Researcher: The target is the C2 domain of the regulator of G-protein signaling rgs-7 from Caenorhabditis elegans.

Target sequence: KHKDIRGIIFLSMSLCGRRLTLNVQNAAYFCSAARPTSVCSYVSAVLCHRPSSQSSSSSRQYRQRPDECYRTRLVTNCNSPSFDESFYFTFSENCVRDLLIVTVYEMDSNNAEKKRILGCMTFPVSRILKKASQVVGDPF

Starting minibinder sequence: MATVFQDIEKTGKNTAKLTNTYEIDGKEKTVEYELKKENDKKLKATTKDGKTFSQKYRPNLIPFIVEFFA

Predicted complex (target, then binder):
């Protein structure tokens, strides 16, 4: 395998009906000798609706508001940040094409407009819903 | 960007196997972790390389350990 793991993010989820609780717990970033400095980072979680070109009064586009977009606080100069922040999403009845997108951003503390994606992870909502029906809560 | 699928399977009283499938540009990569419940507050995850990570045990939440790549 030639691709190096950039880091690991630790999440946890629970689902009650169509209400998802997402906890962004912590992360660990793997530095190389070429990149020894600690990063400033935050985690974004967004529920993305994939409509088929809805520019009219479709209510699905209006669901991209505060209860569908979250970010953690910024943790400065730490390659093992602890966020421990919980976010809440409500899936619509027609959510089969929706995606939960979790993005880890690196941010320059001297320039808030200079940010980079360390990693971006997509969780299909249909798979979250299917998994909850098969394994509820505690795997032990 | 990677699409993540995760399966979790109980393997013992306080142990489970977490299997992640990552889809990147149409190619799949599978990674396994051994999860161990250390106590009522702590999970440990072990990679194939023997590296361990700790995560808070939350009895009503499904843990996700998600690698991201360069």
């Amino acid at each position: 395998k030639h691709k190096d793991i950039r880091g690991i993010i630790f999440l946890s989820m629970s689902l009650c009906g169509r209400r998802l609780t997402l906890n962004v717990q912590n992360a660990a970033y793997f530095c190389s000798a070429a990149r020894p400095t600690s990063v400033c980072s935050y985690v974004s979680a967004v529920l993305c609706h994939r409509p088929s070109s809805q520019s009219s009064s479709s209510s699905r586009q209006y669901r991209q508001r505060p209860d569908e977009c979250y970010r953690t606080r910024l943790v400065t100069n730490c390659n093992s940040p602890s966020f421990d922040e919980s976010f809440y999403f409500t899936f619509s009845e027609n959510c089969v094409r929706d995606l939960l997108i979790v993005t880890v951003y690196e941010m320059d503390s001297n320039n808030a407009e200079k940010k980079r994606i360390l990693g971006c992870m997509t969780f299909p909502v249909s798979r979250i819903l299917k998994k909850a029906s098969q394994v509820v809560g505690d795997p032990f | 960007m990677a699409t993540v699928f995760q399966d979790i399977e109980k393997t013992g009283k306080n142990t489970a196997k977490l299997t992640n499938t990552y889809e990147i540009d149409g190619k799949e990569k599978t990674v396994e972790y051994e999860l161990k419940k250390e106590n009522d507050k702590k999970l440990k995850a072990t990679t194939k390389d023997g590296k361990t990570f700790s995560q808070k045990y939350r009895p009503n939440l499904i843990p996700f350990i998600v690698e991201f790549f360069a």

Modeller: All structures and binding changes here come from computer predictions for each variant, and none is measured.

Researcher: In the first trial, is predicted binding lower or higher after the binder changes Met1Tyr and Glu67Met?

Modeller: Lower. Tyr1 rests against target Cys120 as methionine does, and Met67 adds target Ile8 to its contact with Ile5. Elsewhere, the binder's own Ile8 loses target Pro139, but the contacts offer no clear explanation. The starting design stays.

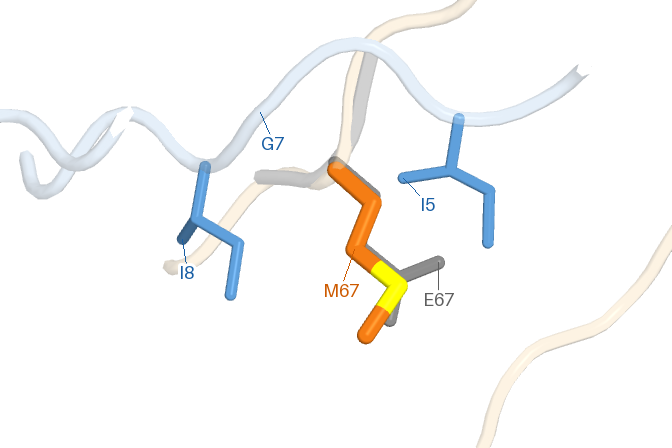
Glu67Met beside target Ile5, Gly7 and Ile8, with the old side chain gray, the new one orange and target residues blue. Only one of the repeated predictions is pictured each time, with dashes for its possible hydrogen bonds; the text counts only contacts that most of the models share.

Researcher: If Leu43Phe and Phe68Asn were the only differences from the best design so far, would binding remain the same?

Modeller: No, it is predicted to fall sharply. Binder Phe68 nestles among target residues including Ile8, Ile9, Tyr29, Val104, Leu118 and Met121, and its backbone hydrogen-bonds to Arg6 and Gly7. Small, polar Asn68 only grazes this pocket and loses those bonds. That is the likelier cause, since position 43 keeps its contact with target Phe140.

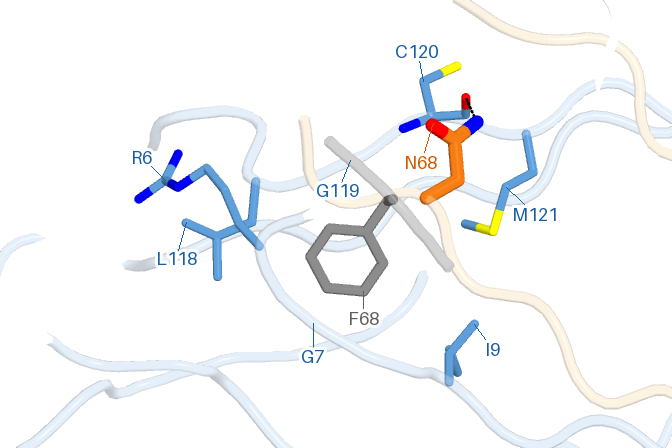
Phe68Asn among target Arg6, Gly7, Ile9, Leu118 and Met121.

Researcher: Do Val4Ala and Leu35Phe favour binding or disfavour it?

Modeller: They strongly disfavour it in the prediction. Val4, in the binder's first strand, lies against target Met121 and Phe123 and makes a backbone hydrogen bond with Thr122. Alanine keeps only Met121, which may loosen the strand pairing. Phe35 still meets target Phe140, but binder Tyr57 no longer does, so either change could contribute.

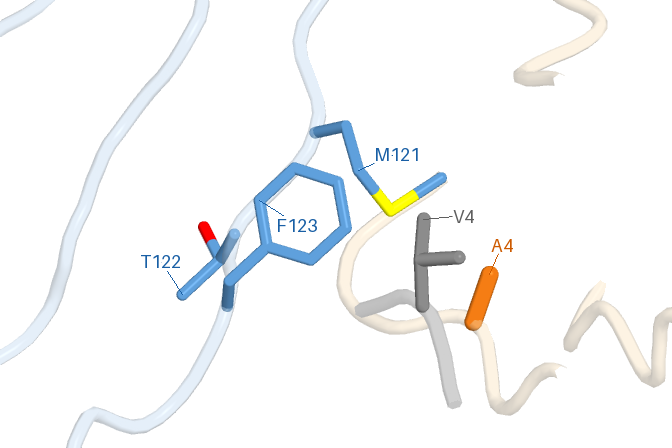
Val4Ala beside target Met121, Thr122 and Phe123.

Researcher: Relative to the best design so far, would Met1Asn and Phe5Tyr be expected to raise or lower binding?

Modeller: Neither; they would likely leave it unchanged. Asn1 stays against target Cys120 and adds a hydrogen bond to Thr122. Tyr5 keeps target Arg127 but loses Pro124. The gain and loss may cancel, or both may matter little.

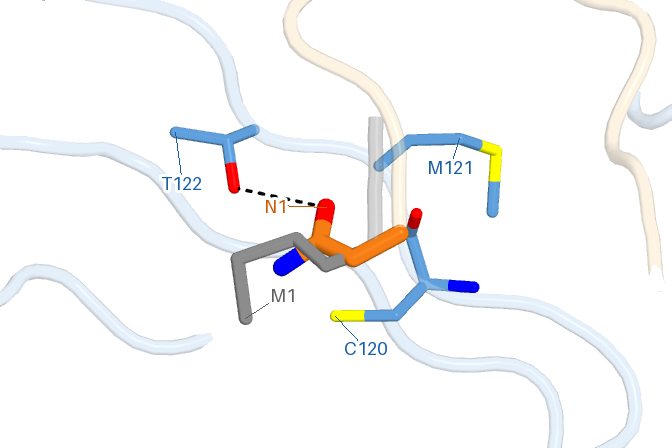
Met1Asn near target Cys120, Met121 and Thr122.

Researcher: Is predicted binding lower or higher after Lys10Arg and Ala70Ser?

Modeller: Neither; essentially the same. Binder position 10 only brushes target Pro139 and Phe140 with either side chain. Ser70 gives up alanine's backbone hydrogen bond to target Asp4, which suggests that this bond at the binder's tip is dispensable.

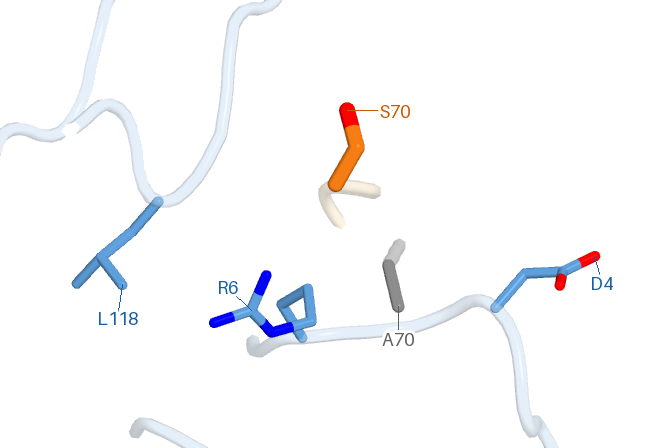
Ala70Ser near target Asp4, Arg6 and Leu118.

Researcher: With Arg58Ile and Ala70Asn as the only differences, would binding remain the same?

Modeller: No, it is predicted to increase. Ile58, in a binder loop, trades a salt bridge with target Asp84 for contact with Asn23 and Gln25. Asn70 keeps the backbone bond to target Asp4 and also leans on Arg6, while binder Asn60 gains a backbone hydrogen bond to target Asp138. A closer fit may outweigh the salt bridge, though neither change can be credited alone. Both carry forward in the new best design so far.

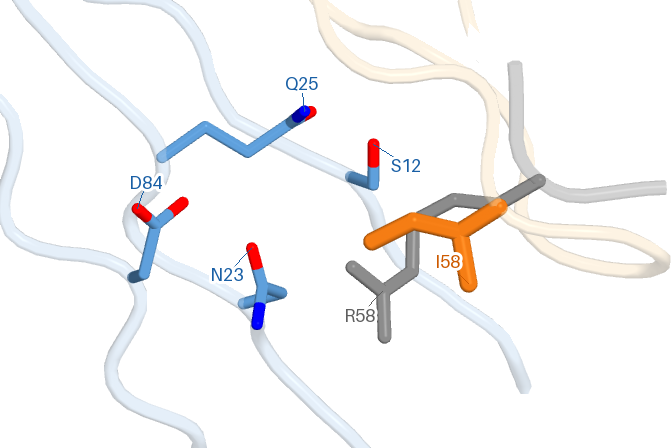
Arg58Ile near target Asn23, Gln25 and Asp84.

Researcher: Do Asn14Glu and Leu61Val favour binding or disfavour it?

Modeller: Neither, the prediction suggests. Binder position 14 hardly reaches target Phe140 either way. Leu61, in a binder loop, covers target Ser12, Met13 and Ser14. The shorter valine loses Met13 but gains a backbone hydrogen bond with Gly137, perhaps an even trade. Neither change is kept.

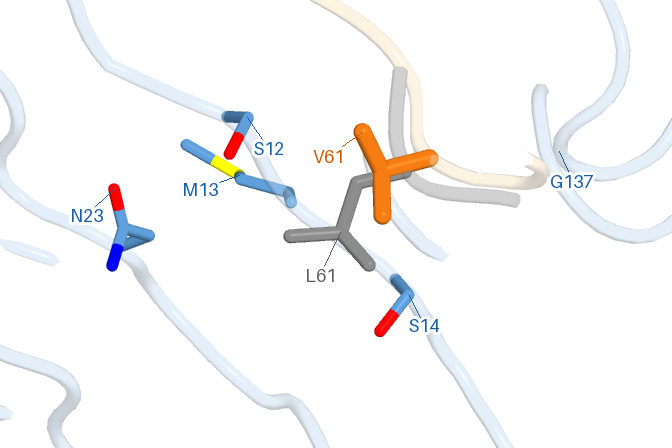
Leu61Val beside target Ser12, Met13, Ser14 and Gly137.

Researcher: Would Ile62Phe and Phe69Arg be expected to raise or lower binding?

Modeller: Lower it, most likely. Both sit in the binder's last strand. Phe62 keeps the backbone pairing with target Met13, but its side chain shifts from Lys131 to Val135 and Pro139. Arg69 leaves target Ile5 for Arg6, replacing a hydrophobic contact with a positively charged neighbour, which plausibly costs something.

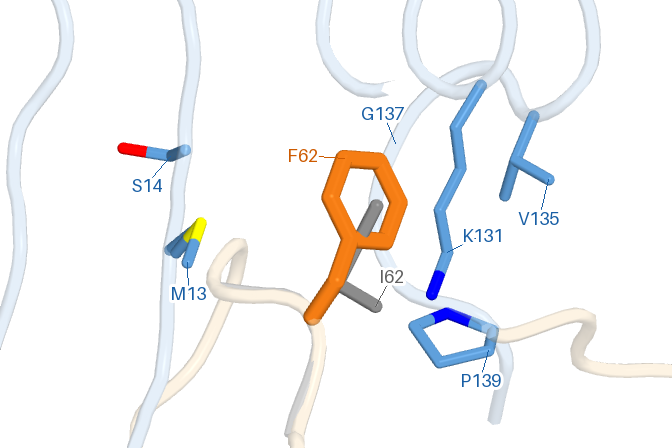
Ile62Phe among target Met13, Lys131, Val135 and Pro139.

Researcher: Is predicted binding lower or higher after Pro63Lys and Ile65Thr?

Modeller: Much lower. Position 63 has little target contact either way, and Thr65 still touches target Phe10, though it offers the ring less hydrophobic surface. Binder Gln55 also loses its hydrogen bond to the backbone of target Leu11 and its contact with Gln25. Proline may help shape the start of this strand, but that is an inference.

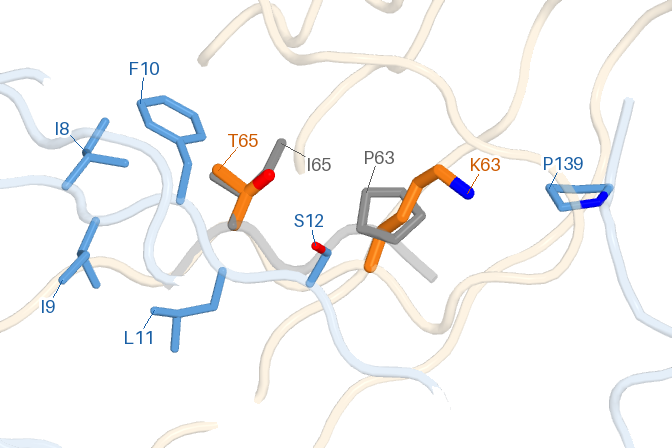
Pro63Lys and Ile65Thr beside target Phe10, Leu11, Ser12 and Pro139.

Researcher: If only Asp7Ser and Phe68Trp differed from the best design so far, would binding remain the same?

Modeller: No, a large decrease is predicted. Ser7 loses what is only a faint contact with target Lys131. Trp68 occupies the same pocket as phenylalanine and adds hydrogen bonds to the backbone of target Ile5 and Leu118, but loses the backbone pairing with Arg6. With the asparagine result, this suggests a pocket suited to phenylalanine's size, although the contacts alone hardly explain so large a drop.

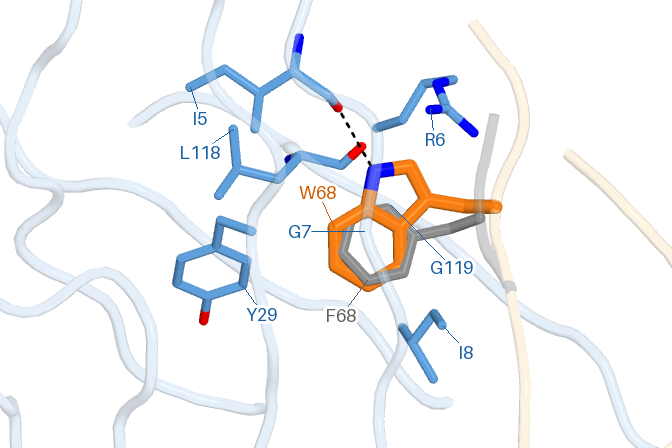
Phe68Trp among target Ile5, Arg6, Gly7, Tyr29 and Leu118.

Researcher: Do Pro59Gln and Asn60Phe favour binding or disfavour it?

Modeller: They are predicted to disfavour it. Position 59 skims target Asp138 before and after. Phe60 loses asparagine's backbone hydrogen bond to that residue, and its ring finds no firm contact in return. Proline and asparagine both suit tight turns, so the binder loop may hold its shape less well.

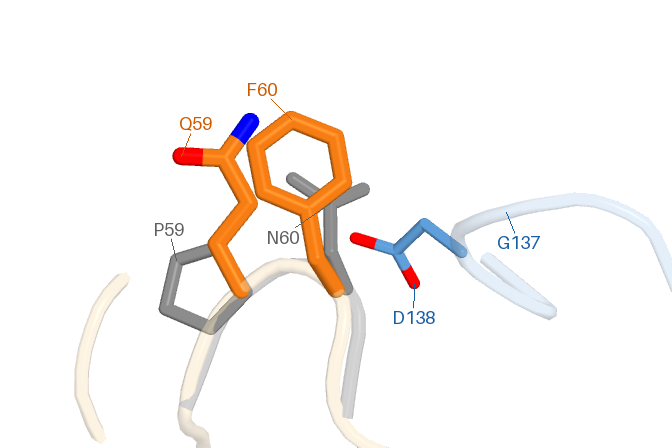
Pro59Gln and Asn60Phe near target Gly137 and Asp138.

Researcher: Would Val66Trp and Phe69Arg be expected to raise or lower binding?

Modeller: Lower it greatly, most likely. Binder Val66 fits against target Ile9, Met121 and Phe123. Tryptophan loses Phe123 and reaches toward Val104 and Gly119, while binder Phe68 loses target Ile9 and Met121, so the rings seem to compete for space. Arg69 forms a salt bridge with target Asp4 but sits near the like charge of Arg6. The drop exceeds that of the earlier Phe69Arg trial, hinting that Trp66 adds a cost.

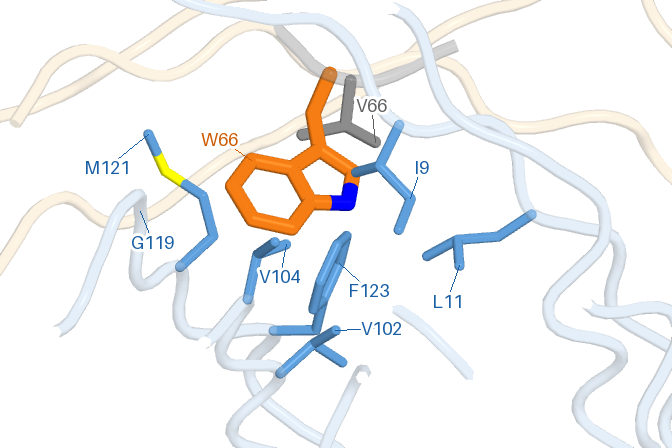
Val66Trp among target Ile9, Val104, Gly119, Met121 and Phe123.

Researcher: Is predicted binding lower or higher after Pro59Ala and Glu67Tyr?

Modeller: Lower. Ala59 remains at the fringe of target Asp138, and Tyr67 keeps target Ile5 and Ile8 while adding Phe30. Those contacts don't account for the decline. It does echo the earlier trials replacing binder Pro59 or Glu67, so either could matter.

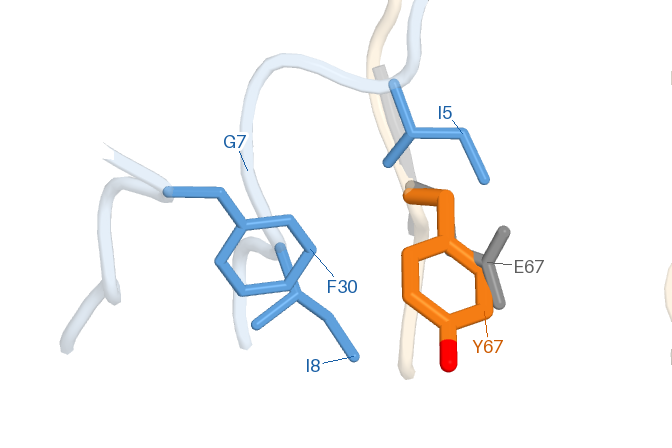
Glu67Tyr beside target Ile5, Ile8 and Phe30.

Researcher: Were Ala2Arg and Leu43Val the only differences, would binding remain the same?

Modeller: No, it is predicted to drop steeply. Arg2 preserves the backbone bonds with target Cys120 and Thr122, and Val43 still touches Phe140, so the contacts leave this unexplained. A charge near target Met121 or poorer filling around Phe140 could be responsible.

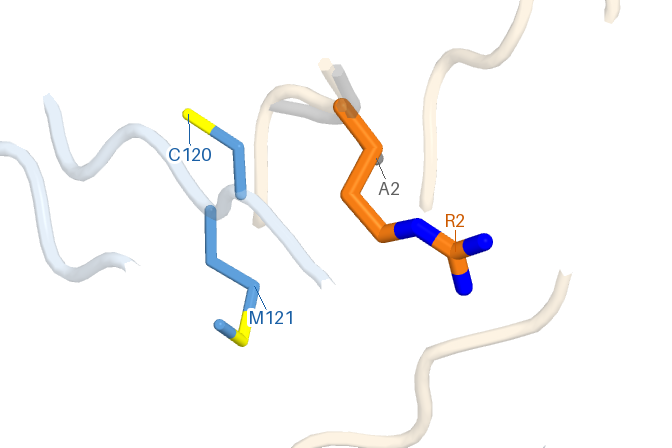
Ala2Arg beside target Cys120 and Met121.

Researcher: Do Ile24Thr and Tyr57Leu favour binding or disfavour it?

Modeller: They heavily disfavour it in the prediction. Binder position 24 has no lasting target contact in either form. Tyr57, however, hydrogen-bonds to target Asp138 and lies against both it and Phe140. Leucine, shorter and without a hydroxyl, loses all of that, and binder Asn60 lets go of target Asp138 too. The tyrosine probably helps hold the target's tail.

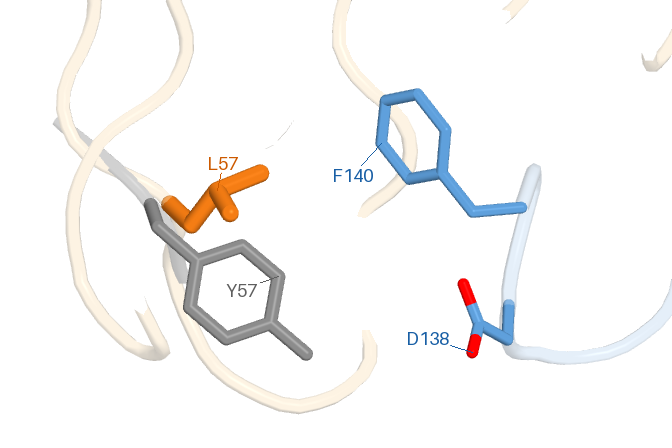
Tyr57Leu near target Asp138 and Phe140.

Researcher: Would Ala2Phe and Lys37Val be expected to raise or lower binding?

Modeller: Lower it, most likely. Phe2 keeps its backbone bonds and settles against target Cys120 and Met121, while Val37 retains Phe140. But binder Val4 loses target Met121, binder Gln55 loses its bond to target Leu11, and binder Tyr57 no longer lies against target Asp138. Those scattered losses may outweigh the added contact.

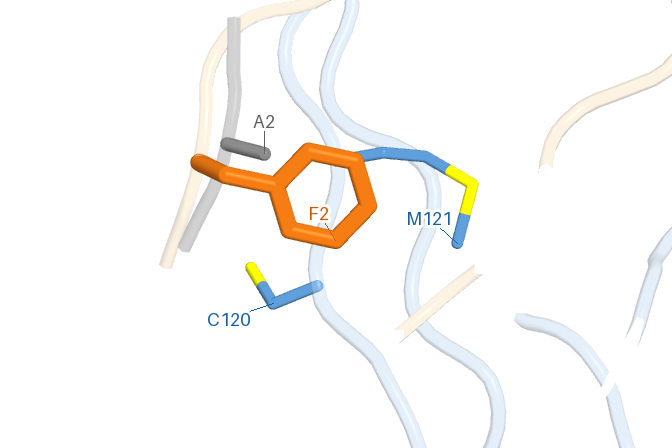
Ala2Phe beside target Cys120 and Met121.

Researcher: Is predicted binding lower or higher after Met1Phe and Gln55Glu?

Modeller: Far lower, and the binder can no longer be placed reliably, so its new contacts are unknown. In the best design so far, Met1 touches target Cys120, while Gln55 lies against target Phe10 and Gln25 and hydrogen-bonds to Gln25 and the Leu11 backbone. Glutamate has a similar shape, but is charged and lacks the amide's hydrogen-bond donor, making it the stronger suspect.

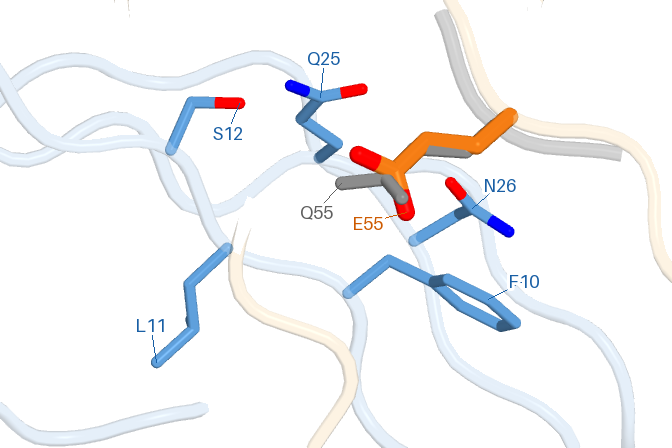
Gln55Glu near target Phe10, Leu11 and Gln25.

Researcher: With only Lys29Glu and Gln55Asp different, would binding remain the same?

Modeller: No, the prediction is again much worse, with an uncertain binding position. Binder Lys29 makes only glancing contact with target His2 and Ile5. Aspartate at 55 shares glutamate's charge and has less reach. Similar outcomes with different accompanying changes suggest that this site suits a neutral amide better than an acid.

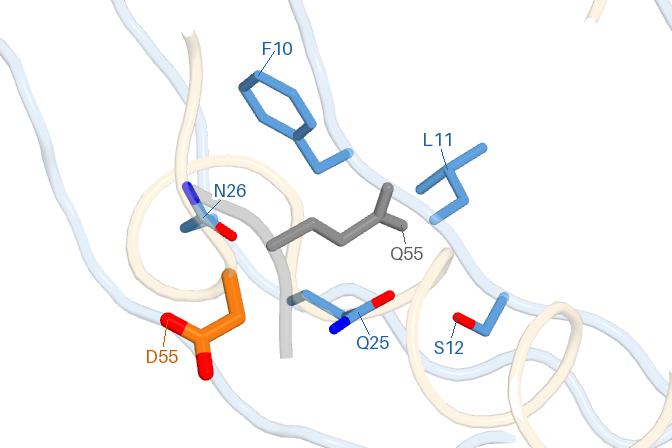
Gln55Asp near target Phe10, Leu11 and Gln25, with the variant laid onto the earlier design's pose.

Researcher: Do Ala2Met and Leu61Phe favour binding or disfavour it?

Modeller: They are predicted to favour it. Met2 lies against target Met121 and keeps the backbone bond with Thr122, though not with Cys120. Phe61 covers target Ser12, Met13 and Ser14 and extends to Thr21, while binder Asn60 gains a backbone hydrogen bond to target Ser14. Binder Met1 and Val4 lose target Cys120 and Met121 respectively. Flexible, neutral methionine may fit better than arginine or phenylalanine at position 2, and the ring at 61 may cover the target strand more fully, but their effects cannot be separated. Both changes are kept.

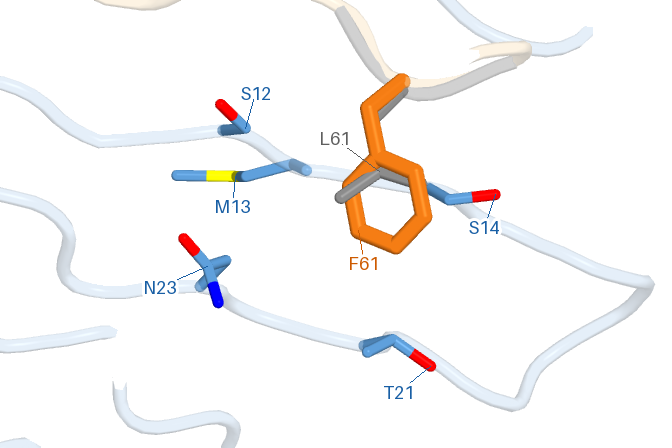
Leu61Phe beside target Ser12, Met13, Ser14 and Thr21.

Researcher: Which design is best overall?

Modeller: That one, carrying Ala2Met, Arg58Ile, Leu61Phe and Ala70Asn. It is predicted to bind far better than the start, with a confidently modelled interface.

Final sequence: MMTVFQDIEKTGKNTAKLTNTYEIDGKEKTVEYELKKENDKKLKATTKDGKTFSQKYIPNFIPFIVEFFN

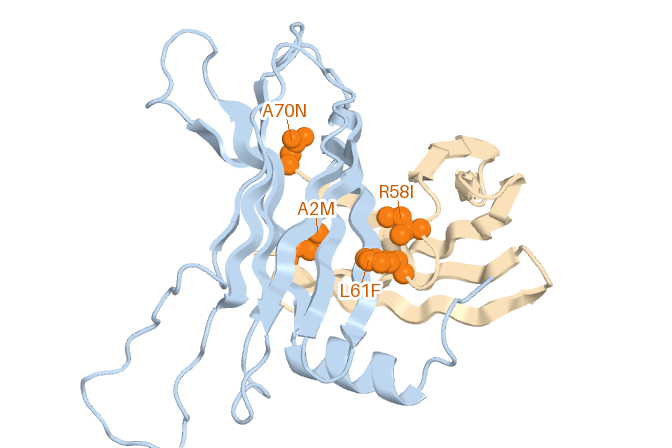
The whole final complex, with the target pale blue, the binder pale orange and side chains that differ from the start as orange spheres.

Researcher: What does this target want from a binder?

Modeller: The predictions favour backbone pairing along both exposed strand edges: the binder's first strand at target Thr122, and its last strand from target Arg6 to Met13. Between them, they favour hydrophobic side chains of the right size, with valine at binder positions 4 and 66, phenylalanine at 64, and phenylalanine in the pocket at 68. Binder Ile65 and Phe69 cover target Phe10 and Ile5.

They also favour binder Gln55 beside target Leu11 and Gln25, and binder Tyr57 and Leu43 against the target's tail at Phe140. Around these, the best design has uncharged, hydrophobic side chains at 2, 58 and 61, and asparagine at 70.

The predictions argue against acids at binder position 55, tryptophan at 66 or 68, shrinking 4, 57 or 68, arginine at 2 or 69, and replacing the prolines at 59 and 63. Every trial pairs changes, so each of these preferences is an inference.